The target was a bacterial PIN domain-containing protein with the sequence: MRLSEKLVLRLVLDTNILISALLRKNTPPYLLYQAWRVNLFELVTSTSQLEELQRVMAYPKLQRYFTPEEAQTMLAGITASTLCVTSLPIVSYSPDPDDNIILATAIAGKADYLVSGDKSDLLKLGVIEDILIITPRQALDILQQLIPT

The starting design was a 70-residue minibinder with the sequence: DESNSRFFRKFRRFLRRKYSREERERRSDPELIDAYFEDDYDDPNESQEQLARRRNRILRRLYRRRGIDQ

Predicted complex (target, then binder):
Amino acid sequence: MRLSEKLVLRLVLDTNILISALLRKNTPPYLLYQAWRVNLFELVTSTSQLEELQRVMAYPKLQRYFTPEEAQTMLAGITASTLCVTSLPIVSYSPDPDDNIILATAIAGKADYLVSGDKSDLLKLGVIEDILIITPRQALDILQQLIPT
Amino acid sequence: DESNSRFFRKFRRFLRRKYSREERERRSDPELIDAYFEDDYDDPNESQEQLARRRNRILRRLYRRRGIDQ
Repeated sequence: MRLSEKLVLRLVLDTNILISALLRKNTPPYLLYQAWRVNLFELVTSTSQLEELQRVMAYPKLQRYFTPEEAQTMLAGITASTLCVTSLPIVSYSPDPDDNIILATAIAGKADYLVSGDKSDLLKLGVIEDILIITPRQALDILQQLIPT
Repeated sequence: DESNSRFFRKFRRFLRRKYSREERERRSDPELIDAYFEDDYDDPNESQEQLARRRNRILRRLYRRRGIDQ
């Protein structure tokens, strides 16, 4: 039963999901980040995504929501991840080239899911190369069903 | 360049879709940012009570796995 080889899911969390986890506690993004911290899934990132994350964390308009220590804790924890891909395929599934970097991250890391709140571009793709694109709430539902009591 | 970043492009697009220009100008930056990140979790088929139960269930499992709540 709990011997499934897919008990450890690989997720890409869109940059905005990681930022949202810093901004607001007890939300689906926050719970996903906490779930990662206790090893409930493997987080897939890329050097390009980590650079984007670091840039967004530095935006002046966001500084009221989290301390530098909170941002550094998240960044340091993610940077220490063993699933940080450094070579990305070129893809064109989205009209936004920077979305294609996130999609390429998921492909290169063999993610099971890409988690995003972007209804306009990413979520409407539905699935790319067997990678389902889902909301943070949907990701929590999947994790809940896979983890025994 | 912050104005050309992926984050700000999606943020501005959301704001244009949700609010008129007058409404955006009337609201503070914190109000606009809160609205943007709240939109990602709005599920019209899930009540506030259902959300709270799901959150609490997940938190209990996370803490039990870490050995905090036994």

The site included an acidic patch of the target (D14, E52, D96, D98, D99, D118 and D121), which faced basic residues on binder helix 1. Binder helix 3 lay across target S20, L23, R24 and Y65, and helix 4 covered target L31, L40 and L140, near R137. All structures and binding effects described here were computed rather than measured and, however plausible, remain predictions. Each candidate carried binder mutations made on the current lead, initially the starting design, and was compared with it.

## Candidate 1

E2->L with K10->S lowered predicted affinity. Binder E2 had rested against target Y59, while K10 had formed salt bridges with target D99, D118 and D121. The candidate could not be placed reliably. Losing a charge in the acidic patch was a plausible cause, although neither mutation was tested alone.

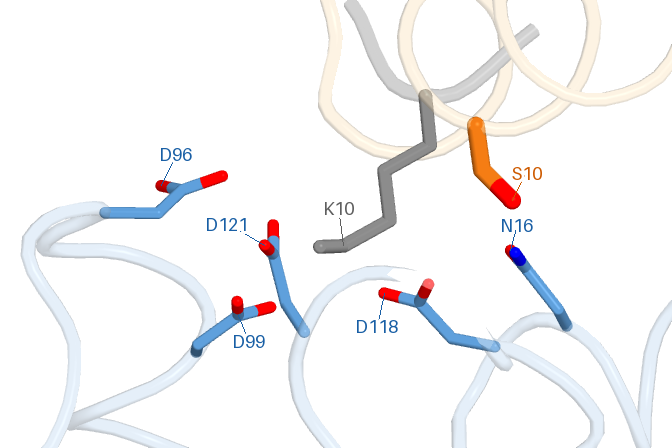
K10->S near target D99, D118 and D121, with the old side chain in gray, the new one in orange and target residues in blue. In every panel, a dashed line is a polar contact in that particular model; the text follows the consensus of the predictions, so the two can differ.

## Candidate 2

P30->D with L62->Y was predicted to be neutral, and the lead was retained. Binder D30 formed a salt bridge with target R64, against which the proline had packed. The pose shifted, and binder Y62 met target L7 and V8 instead of L40. Gains and losses may have cancelled.

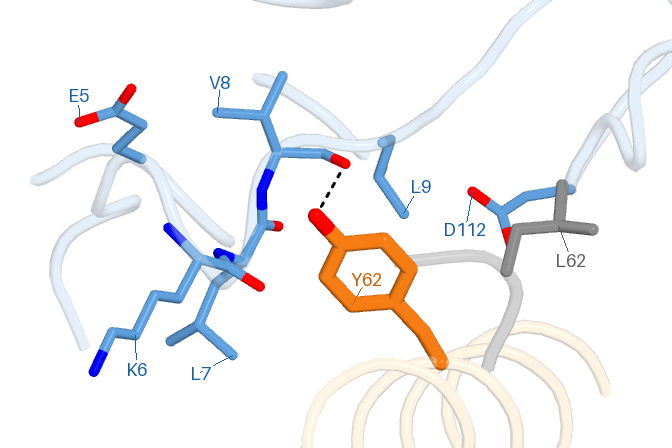
L62->Y near target L7 and V8, with the old binder laid onto the new pose.

## Candidate 3

The candidate carrying F37->Y and L62->V was predicted to bind more weakly. Binder F37 had contacted target I19, S20 and L23, and binder L62 had touched target L40. No dependable pose emerged, but either a hydroxyl in a largely nonpolar contact or a shorter, branched helix residue could have impaired packing.

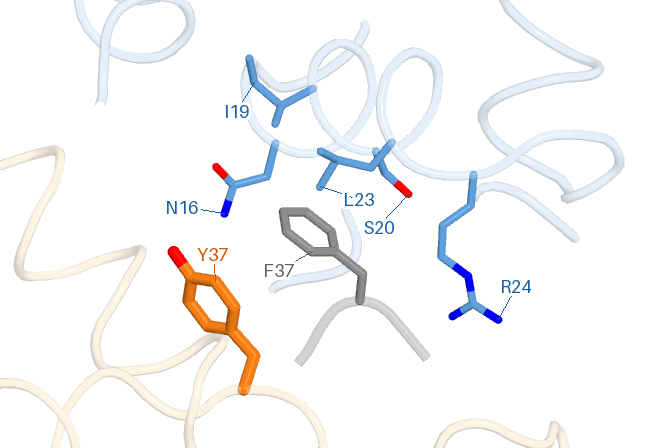
F37->Y near target I19, S20 and L23, superimposed on the earlier pose.

## Candidate 4

Combining R13->Y and D39->Y was predicted to be harmful. The mutations removed the charges that had paired binder R13 with target D118 and D121, and binder D39 with target K119. The new arrangement was uncertain, and the two losses could not be separated.

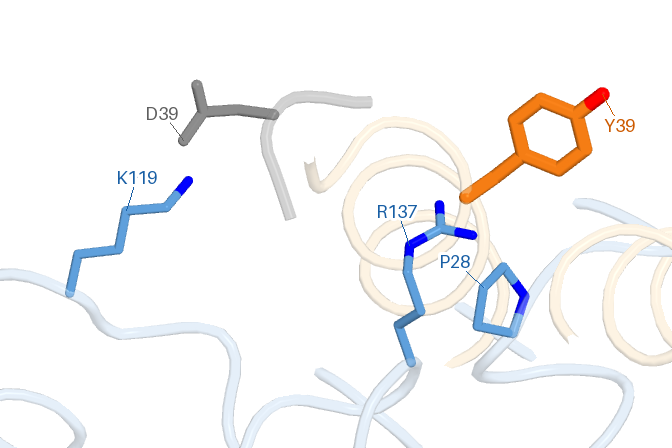
D39->Y near target P28, K119 and R137, superimposed on the earlier pose.

## Candidate 5

Predicted affinity was lower with R9->M and E46->L. Binder R9 had bridged target D96 and D98, and binder E46 had paired with target R137. Nonpolar replacements could supply neither interaction, which may explain why no clear binding mode was found.

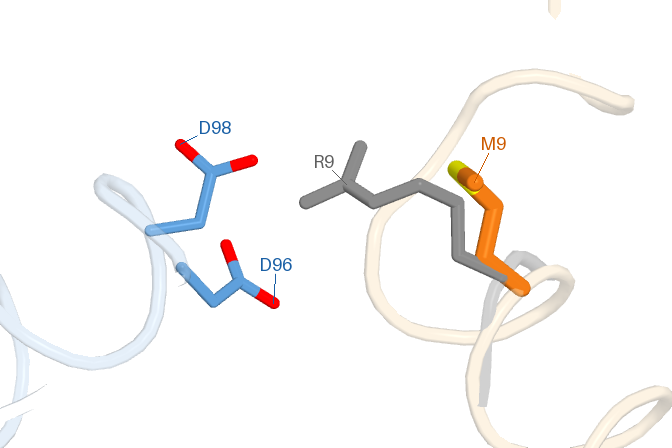
R9->M beside target D96 and D98.

## Candidate 6

Y36->T together with L62->I was predicted to be deleterious. Binder Y36 had only grazed target N16, and binder L62 had packed against target L40. Both replacements were beta-branched, a shape that helices tend to disfavor, but without a reliable pose this explanation stayed tentative.

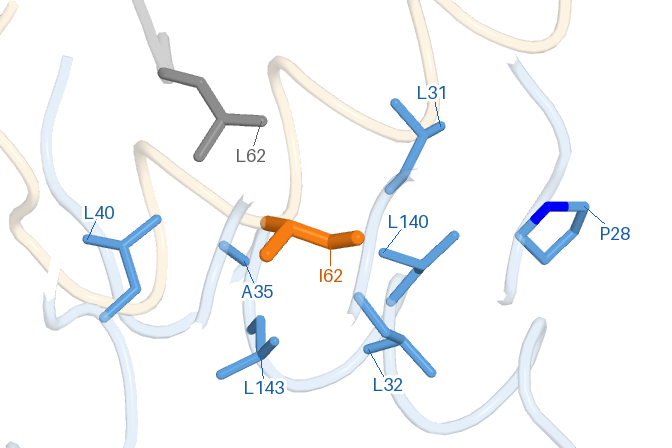
L62->I near target L31, A35 and L40, superimposed on the earlier pose.

## Candidate 7

With K10->A and R17->V, the binder was predicted to bind more weakly. Its position became uncertain, and it lacked the groups that had made the K10 salt bridges and the hydrogen bond to target S120. As in candidate 1, the result suggested a role for the lysine without isolating it.

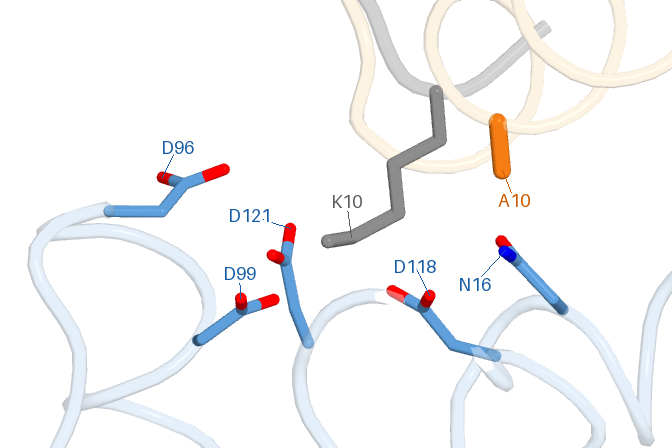
K10->A beside target D99, D118 and D121.

## Candidate 8

F37->D paired with L62->Y gave lower predicted affinity. No trustworthy pose was obtained. Because binder Y62 had been tolerated in candidate 2, albeit with another partner, suspicion fell mainly on placing a charge where binder F37 had met target I19 and L23.

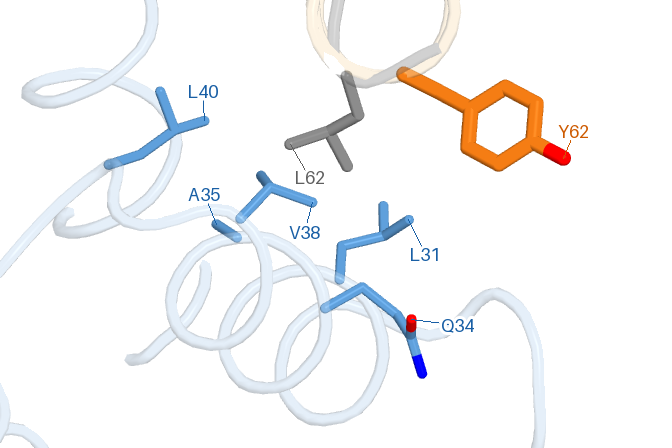
L62->Y near target Q34, A35 and L40, superimposed on the earlier pose.

## Candidate 9

R17->M and L59->F were together predicted to be harmless, and were not retained. Binder R17 had hydrogen-bonded to target S120 and binder L59 had brushed target L31, whereas neither replacement held a steady contact. That hydrogen bond therefore seemed dispensable, pointing to binder K10 as the greater loss in candidate 7.

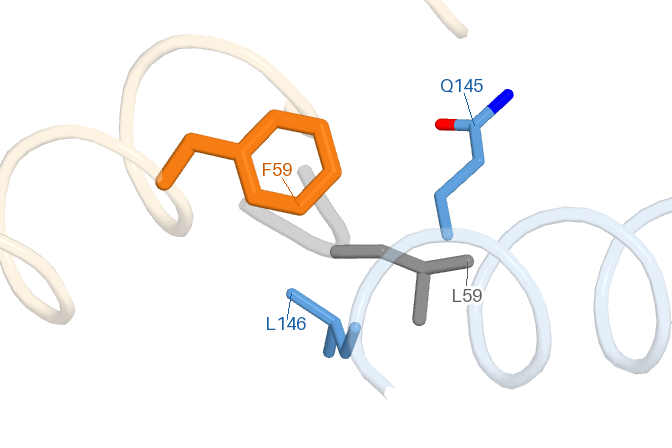
L59->F with target Q145 and L146, the old binder laid onto the new pose.

## Candidate 10

The single mutation F7->S was predicted to be deleterious. The binder's ring had lain against target V56 and Y59, and without it the complex could not be modelled with confidence. A small polar serine probably left this hydrophobic surface uncovered.

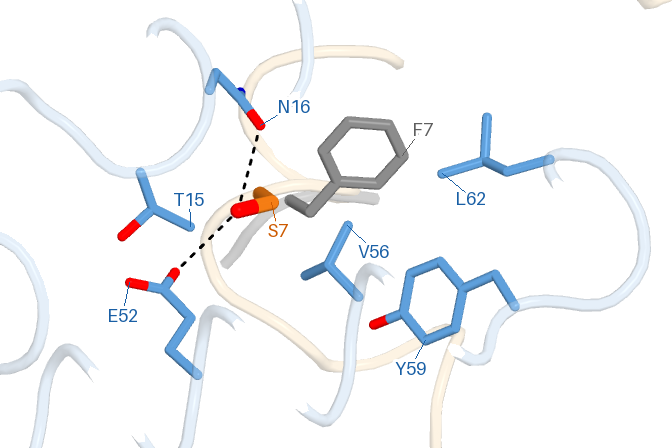
F7->S beside target V56, Y59 and L62.

## Candidate 11

E46->N left predicted affinity about the same and was not kept. Binder E46 had formed a salt bridge with target R137, while asparagine made no lasting contact. This loop interaction apparently mattered little, making binder R9 the likelier source of the loss in candidate 5.

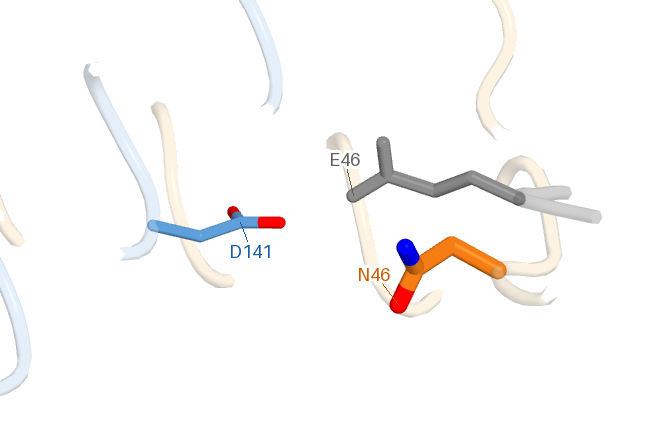
E46->N with target D141, the old binder laid onto the new pose.

## Candidate 12

R9->Y combined with Y36->S was predicted to be harmful. The binder, which found no well-defined pose, again lacked the charge facing target D96 and D98. Binder Y36 had made only marginal contact with target N16, though its removal may also have contributed.

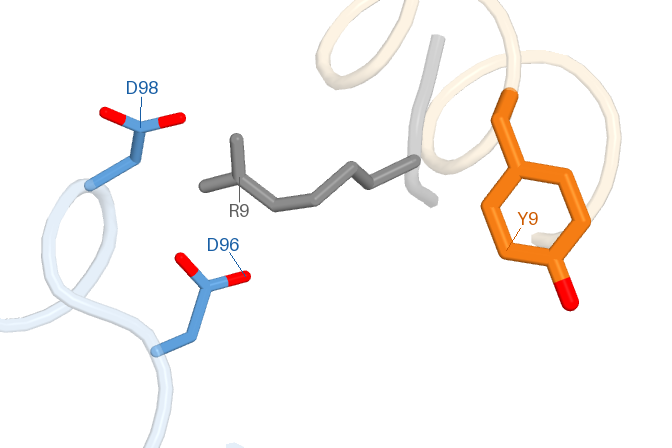
R9->Y beside target D96 and D98.

## Candidate 13

I58->L was predicted to be neutral, leaving the lead unchanged. Leucine did not maintain the isoleucine's packing against target L31 and L140. However, target R137 gained a salt bridge with binder D42 and no longer lay close to the like charge of binder R54, which may have compensated.

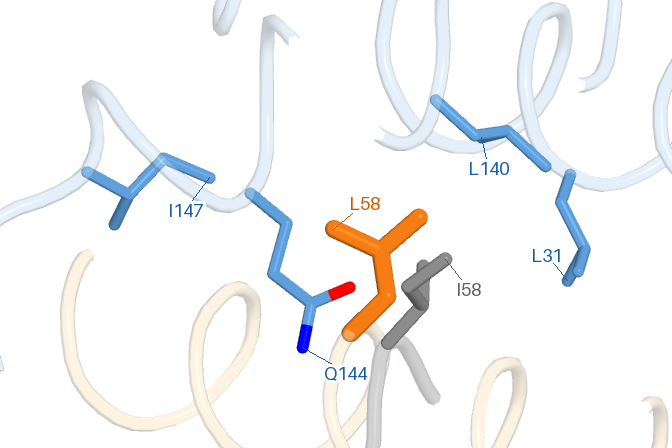
I58->L near target L31, L140 and Q144.

## Candidate 14

Predicted affinity fell with L32->D. Binder L32 had made no persistent target contact, and the candidate's placement was unreliable, so contacts did not explain the result. Aspartate may have destabilized helix 3 or its packing within the binder.

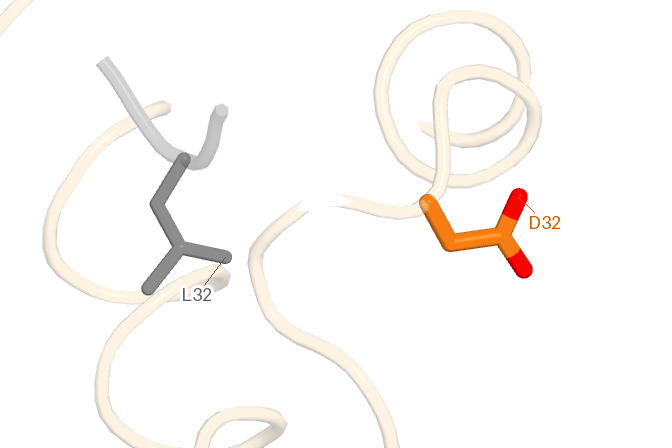
L32->D superimposed on the earlier pose, with no target residue close enough to be drawn.

## Candidate 15

A binder with F7->Q and R65->W was predicted to bind more weakly. Binder R65 had only skimmed target V38, N39, L40 and I147. The new contacts were unresolved, but losing the F7 ring from target V56 and Y59 may have sufficed, as it had in candidate 10.

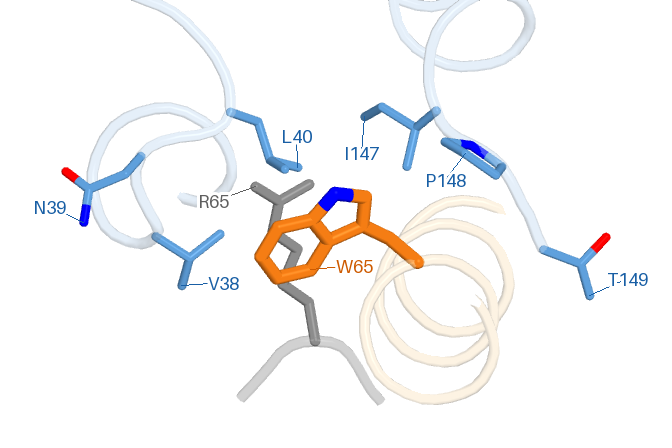
R65->W near target V38, N39, L40 and I147, superimposed on the earlier pose.

## Candidate 16

D40->E with L51->F raised predicted affinity, and this candidate became the current lead. Binder L51 had lacked a steady contact, whereas F51 packed against target T27, P28, R137 and L140. Binder D40 had rested on target G117, and E40 lightly touched that residue and target N16, I17, S20 and P136. The added aromatic packing offered the simpler explanation, although neither mutation was isolated.

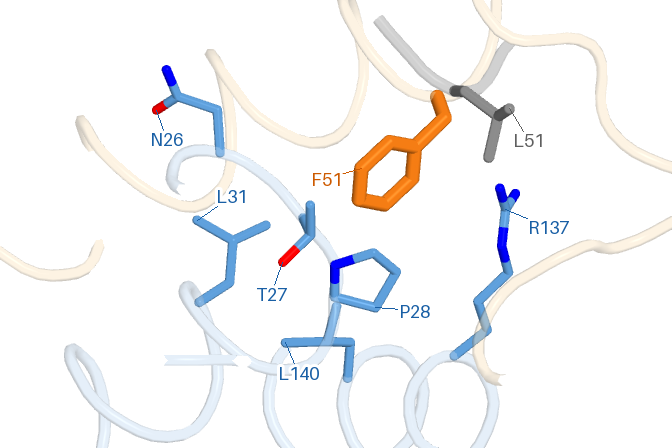
L51->F among target T27, P28, R137 and L140.

## Candidate 17

Adding P30->D and D39->Y gave a binder predicted to bind far more tightly, and both were carried forward. In place of proline's packing, binder D30 formed a salt bridge and a backbone hydrogen bond with target R24, and a hydrogen bond with target Y65. Binder Y39 gave up the salt bridge to target K119 but kept the backbone hydrogen bond.

Elsewhere, binder F7 gained target I19 and L23, and binder F8 gained target L62, while binder Y36 and Y41 lost contacts with target N16 and T27, respectively. An acid plausibly suited the basic surface around target R24. Yet both mutations had appeared without predicted benefit in other pairings (candidates 2 and 4), so neither could be credited alone.

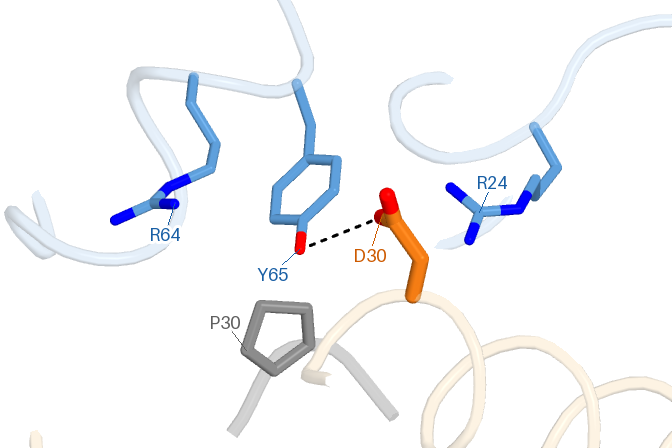
P30->D beside target R24, R64 and Y65.

## Candidate 18

L62->Y alone was predicted to be strongly deleterious. In the current lead, binder L62 had nestled against target Q34, A35 and L40, whereas tyrosine held no stable contact. Binder I33 also lost target R24, although binder Y39 gained packing on target K119. The larger ring probably fitted the leucine's site poorly. In candidate 2, the shifted pose or the accompanying P30->D may have masked this cost.

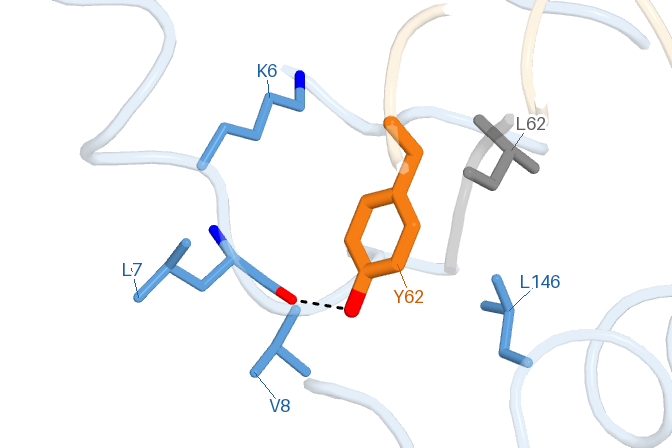
L62->Y with target K6, L7, V8 and L146, the old binder laid onto the new pose.

## Candidate 19

D42->G was predicted to be beneficial and was kept. Binder D42 had formed a salt bridge with target R137, which glycine scarcely reached. Binder D29 gained a salt bridge with target K61, while binder Y41 and R66 lost packing on target I17 and V38, respectively. These contacts did not clearly explain the gain; glycine may have let the loop adopt a less strained conformation.

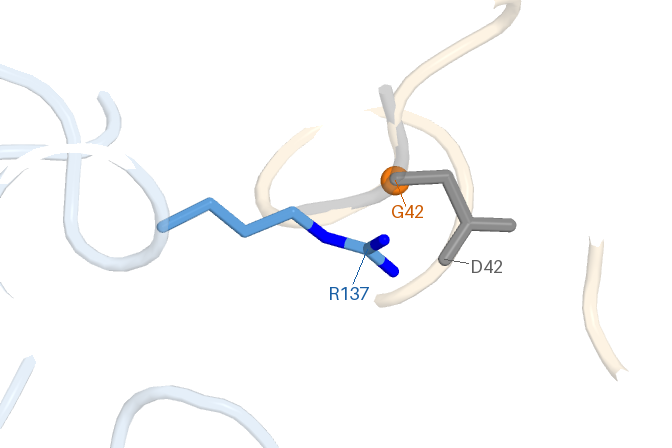
D42->G beside target R137.

## The resulting design

Candidate 19 was the best design overall, with far higher predicted affinity than the start. It carried P30->D, D39->Y, D40->E, D42->G and L51->F, giving the sequence: DESNSRFFRKFRRFLRRKYSREERERRSDDELIDAYFEYEYGDPNESQEQFARRRNRILRRLYRRRGIDQ

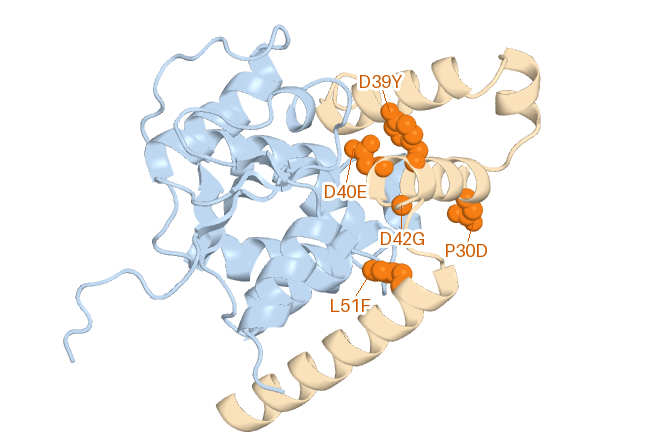
The final complex, with the target in pale blue, the binder in pale orange and side chains that differ from the start as orange spheres.

## What the target favored

On helix 1, the predictions favored positive charge facing the target's acidic patch. Binder R6, R9, K10 and R13 supplied it, although R6 was never varied and the others changed only in paired mutations. Beside them, binder F7 covered target I19, L23 and V56, and both candidates with a polar residue there had lower predicted affinity.

On helix 3, the favored design placed the aromatic binder residues F37 and Y41 over target S20, L23, P28 and P29, and the acidic D30 between target R24 and R64. Binder Y39 and E40 held target K119 through backbone hydrogen bonds, and glycine was preferred to aspartate at loop position 42. On helix 4, the predictions favored nonpolar packing, with binder F51 against target P28 and L31, and leucine at binder position 62 against target Q34, A35 and L40.

Binder positions 17, 46, 58 and 59 tolerated the substitutions tried. The predictions argued against removing the charges that faced the acidic patch, adding polarity at binder positions 7 or 37, placing tyrosine at 62, or introducing aspartate at 32, even though that position made no steady contact with the target.